Scientist: The target is the protein with UniProt accession C3MJB8: MRIKNKIKKRIIELIELAYITARKGDLELAREYIKLAEMYSRKGRIKIPLKYKRMFCRKCYTPLITGVTERRRIRSKILIRTCLICNWQRRYVLSRNKGSNKEN

The starting antibody Fv, numbered sequentially along each chain, is: VH: EVQLLESGGDLVQPGGSLRLSCAASGFTFSDYAMSWVRQAPGKGLEWVSWISGSGYSTDYADSVKGRFTISRDNSQNTLYLQMNSLRVEDTAVYICAREDYEFWSGYYYFDHWGQGTLVTVSS VL: DIQMTQSPSSLSASVGDRVTITCRASQSISSYLAWFQQKPGKAPKSLIYAASSRQSKVPTQFSGSGSGTDFTLTISSLQPEDFATYYCQQSYSTPLTFGGGTKVEIK

Colleague: Every structure and every change in binding here is a prediction, not a measurement.

Scientist: What does heavy E102D + light A50Y do?

Colleague: It is predicted to impair binding, so the start remains our baseline. Neither position holds a steady target contact before or after. Heavy D100 loses its salt bridge to target K102, a plausible cost that could stem from either mutation.

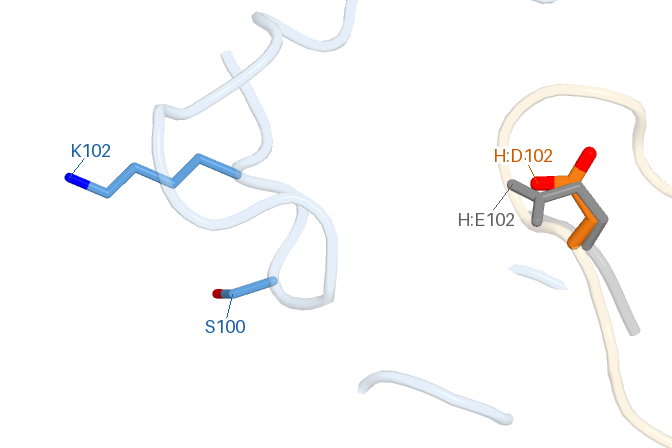
Heavy E102D with target S100 and K102, showing the old side chain in gray, the new in orange and target residues in blue. Throughout, dashed lines are the polar contacts of just the one model drawn; only those that persist from model to model count as bonds in the text.

Scientist: And heavy S54Y + E102D?

Colleague: That mutant is a poorer predicted binder. Heavy S54 hydrogen-bonds to E16 on a target helix, whereas tyrosine lies against target I12 and Y52. Heavy F103 also reaches target R81, while heavy D102 stays unengaged. The added packing may not repay the lost bond to the carboxylate.

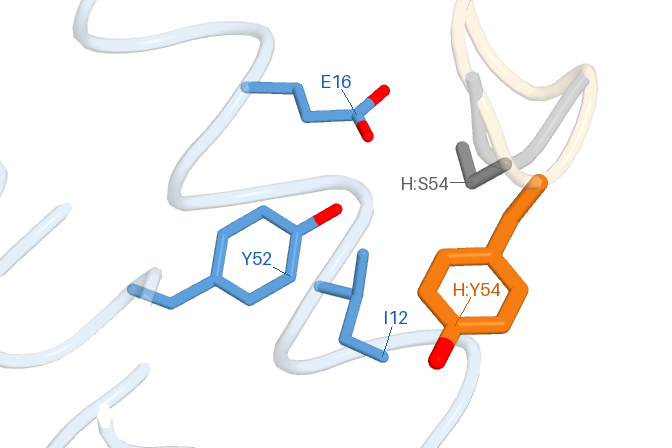
Heavy S54Y with target I12, E16 and Y52.

Scientist: How about heavy A33R + E102D?

Colleague: The predicted effect is about neutral, and the baseline stays. Neither residue engages the target steadily, but the pose shifts. Among the changes, the backbones of heavy D31 and G53 bond to target K51 and E16 respectively, while heavy Y56 leaves target K9 and I12, and heavy S57 loses its E16 bond. Gains and losses may cancel.

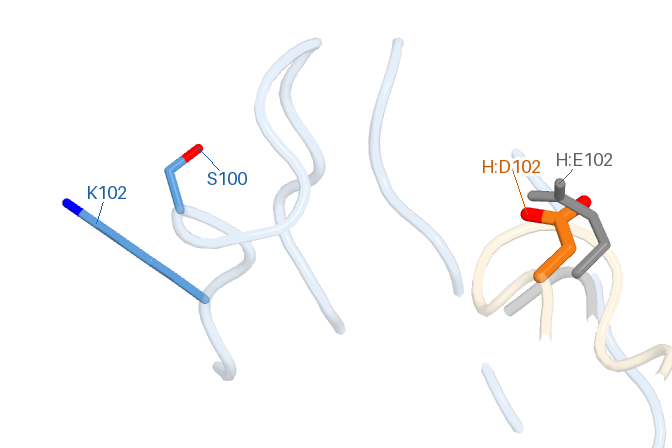
Heavy E102D with target S100 and K102.

Scientist: What happens with heavy Y32H + E102D?

Colleague: It is predicted to improve binding, and both mutations enter the baseline. Heavy Y32 only grazed target K102, and neither new residue has a lasting contact. Light Y32 gains packing against target T66, but the contacts don't really explain the improvement.

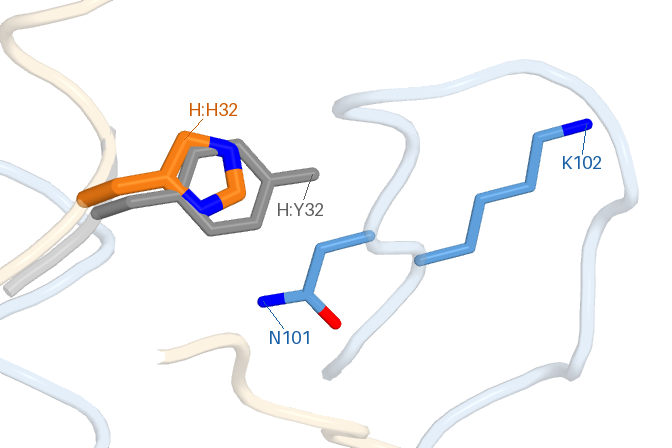
Heavy Y32H with target N101 and K102.

Scientist: From there, what about heavy H32Y + S52H?

Colleague: It is inferior by the score. Heavy H52 keeps serine's hydrogen bond to target E16 and also presses against that residue, while the restored heavy Y32 brushes target K102 and N104. A ring may fit less well than a small hydroxyl beside the glutamate, though the reversion could also be responsible.

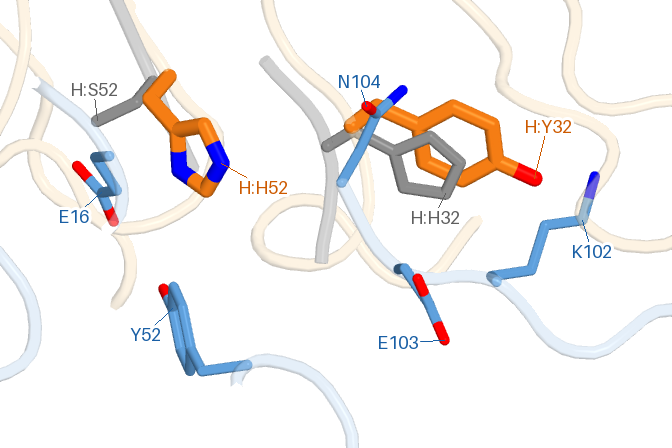
Heavy S52H + H32Y with target E16, Y52, K102, E103 and N104.

Scientist: And heavy H32Y + S57T?

Colleague: Predicted binding is essentially unchanged, so neither is kept. Threonine preserves the hydroxyl bond and packing with target E16 and extends to target I20, as its extra methyl might allow. Heavy W104 picks up target V93, and heavy Y32 has no steady partner.

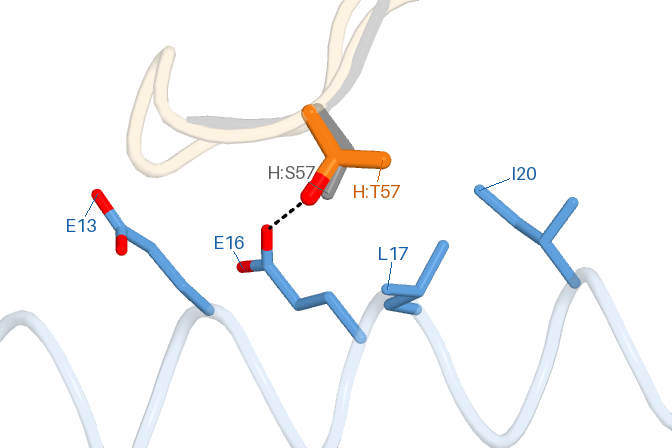
Heavy S57T with target E13, E16, L17 and I20.

Scientist: What comes of heavy H32Y + W50Y?

Colleague: The predicted effect is slightly negative. Either ring at heavy 50 rests against target I20, and heavy 32 stays unengaged. Tryptophan may cover that hydrophobic side chain better, but its loss cannot be separated from the reversion.

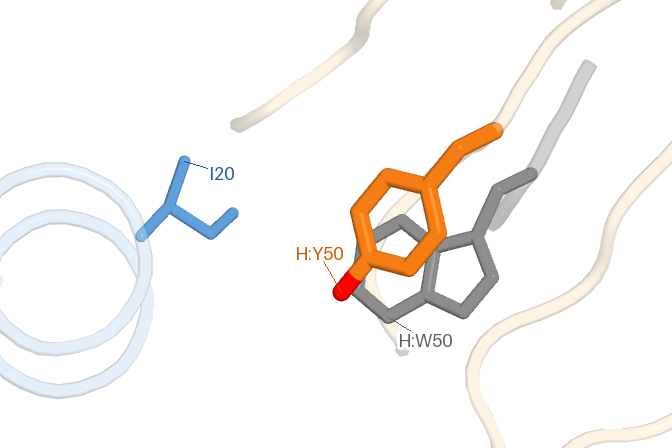
Heavy W50Y with target I20.

Scientist: What does light Y32W do alone?

Colleague: It gives a better predicted binder and joins the baseline. In CDR-L1, tyrosine lay against target loop residues I65 and T66 and hydrogen-bonded to the T66 backbone. Tryptophan keeps all that and also reaches target R23. Its broader ring probably covers more surface while still offering a hydrogen-bond donor.

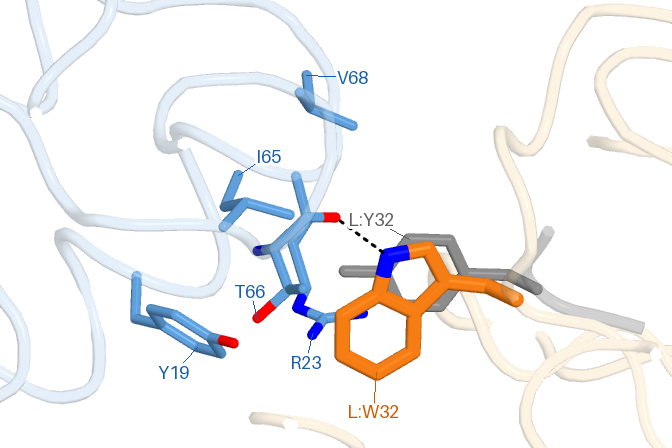
Light Y32W with target Y19, R23, I65, T66 and V68.

Scientist: How does heavy H32Y + heavy S52T + light W32Y fare?

Colleague: By the model, it is slightly less likely to bind. Heavy T52 keeps the bond to target E16 and adds packing, and heavy Y32 skims target K102. Light Y32 holds target T66 but lacks tryptophan's contacts with R23 and I65. Heavy Y56 and S57 also lose helix contacts, while heavy D31 and S54 gain backbone bonds. The smaller light-chain ring may account for part of the decline.

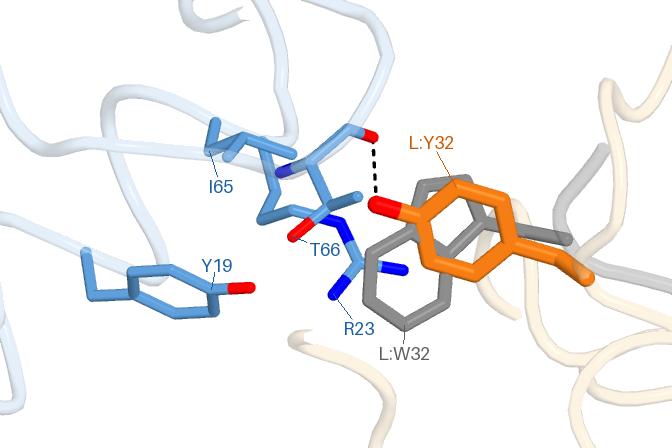
Light W32Y with target Y19, R23, I65 and T66.

Scientist: And heavy H32Y + heavy D100F + light W32Y?

Colleague: That combination is predicted to impair binding. Heavy Y32 and F100, at previously unengaged positions, now meet the target's tail around N101, and light Y32 retains the tryptophan's partners. However, heavy W50 leaves target I20, heavy F103 leaves target R81, and heavy D59 loses its salt bridge with target K24. Tail contacts seem a poor exchange for those on helix and strand.

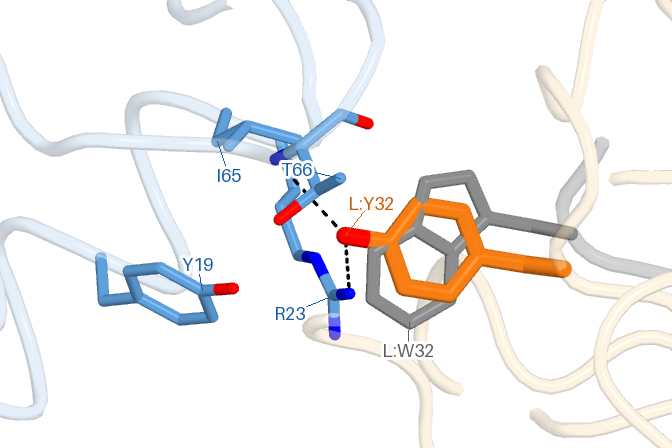
Light W32Y with target Y19, R23, I65 and T66.

Scientist: What about heavy H32Y + light S31D + light W32Y?

Colleague: It is a poorer predicted binder. Light 31 has no steady contact as either residue, and heavy Y32 bonds to target K102. Light Y32 gives up target R23 and I65, heavy Y56 loses target K9 and I12, and heavy S57 loses its bond to target E16. Those losses may outweigh new bonds elsewhere, and the aspartate's own role is unclear.

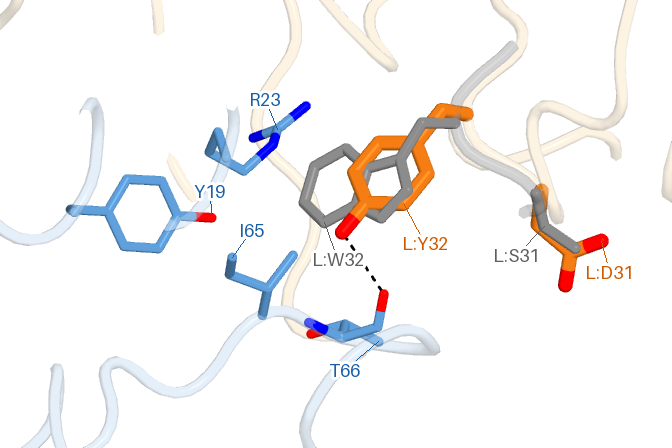
Light W32Y + S31D with target Y19, R23, I65 and T66.

Scientist: And heavy H32Y + heavy Y56W + light W32Y?

Colleague: The predicted effect is negative. Heavy Y56 spanned target K9, I12 and E13 along the helix, while tryptophan touches only E13. Light Y32 keeps just its bond to the target T66 backbone, and heavy Y32 is unengaged. Thinner packing at heavy 56 and light 32 is a likely cause.

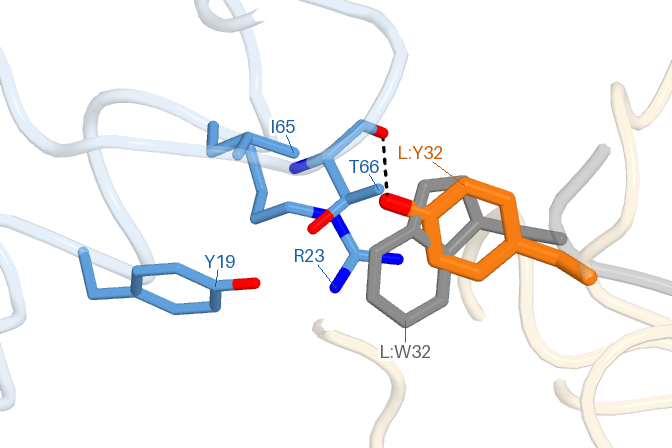
Light W32Y with target Y19, R23, I65 and T66.

Scientist: What does heavy S57T + light L96Y give?

Colleague: It is slightly superior by the score and becomes the baseline. Threonine engages target E16 as serine did, and light 96, in CDR-L3, goes from no steady contact to a glancing one with target R23. Heavy F103 loses target R81, and light W32 loses target R23. These contacts leave the small gain unexplained.

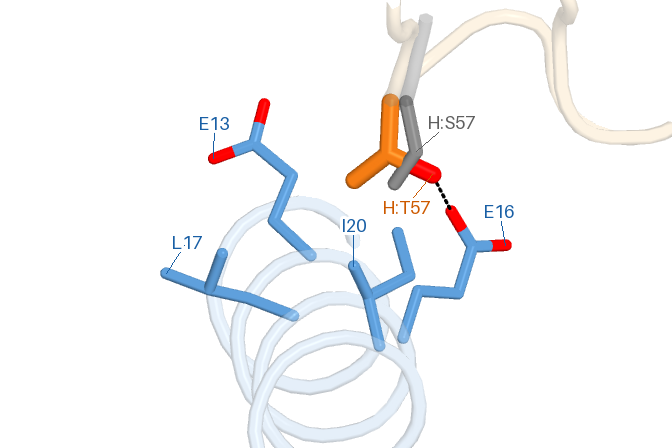
Heavy S57T with target E13, E16, L17 and I20.

Scientist: And heavy G106H?

Colleague: The model makes it less likely to bind. Histidine keeps glycine's backbone bond to target T66 and adds a hydrogen bond and packing with target R72. But heavy Y101 loses its own R72 bond, heavy F103 leaves target R54, and heavy W104 leaves target I74. Despite new bonds to the target's tail, the added side chain seems to unsettle its neighbours.

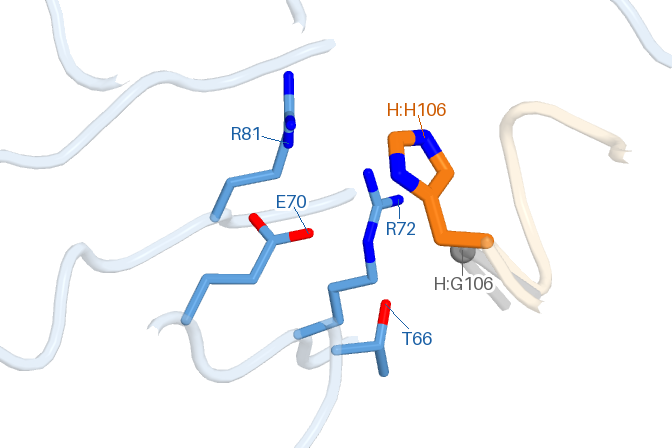
Heavy G106H with target T66, E70, R72 and R81.

Scientist: Which design is best overall?

Colleague: The one carrying heavy Y32H + S57T + E102D and light Y32W + L96Y. It is a far better predicted binder than the start, with a confidently modelled interface.

Its sequence is: VH: EVQLLESGGDLVQPGGSLRLSCAASGFTFSDHAMSWVRQAPGKGLEWVSWISGSGYTTDYADSVKGRFTISRDNSQNTLYLQMNSLRVEDTAVYICAREDYDFWSGYYYFDHWGQGTLVTVSS VL: DIQMTQSPSSLSASVGDRVTITCRASQSISSWLAWFQQKPGKAPKSLIYAASSRQSKVPTQFSGSGSGTDFTLTISSLQPEDFATYYCQQSYSTPYTFGGGTKVEIK

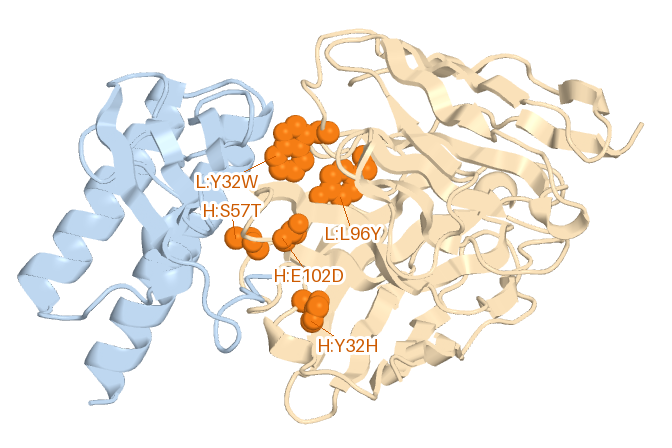
The whole final complex, with the target pale blue, the binder pale orange and side chains that differ from the start as orange spheres.

Scientist: So what does this target want from a binder?

Colleague: Along the target's helix, the predictions favor small hydroxyl side chains at heavy 52, 54 and 57 around E16, tyrosine at heavy 56 across K9, I12 and E13, tryptophan at heavy 50 on I20, and aspartate at heavy 59 opposite K24.

Aromatics carry much of the rest. Heavy F103 and W104 cover the target's strands around L79, heavy Y101 bonds to target R72, and tryptophan at light 32, the only gain traced to one mutation, covers target I65 and T66. The backbones of light S91 and Y92 hold target R23. Heavy H32 with D102, and heavy T57 with light Y96, are favored as pairs, for unclear reasons.

The predictions argue against replacing heavy G106 with histidine and, less firmly because those mutations came with others, against bulkier rings at heavy 52, 54 and 56. They also disfavor gaining contacts on the target's tail at the expense of its helices and strands.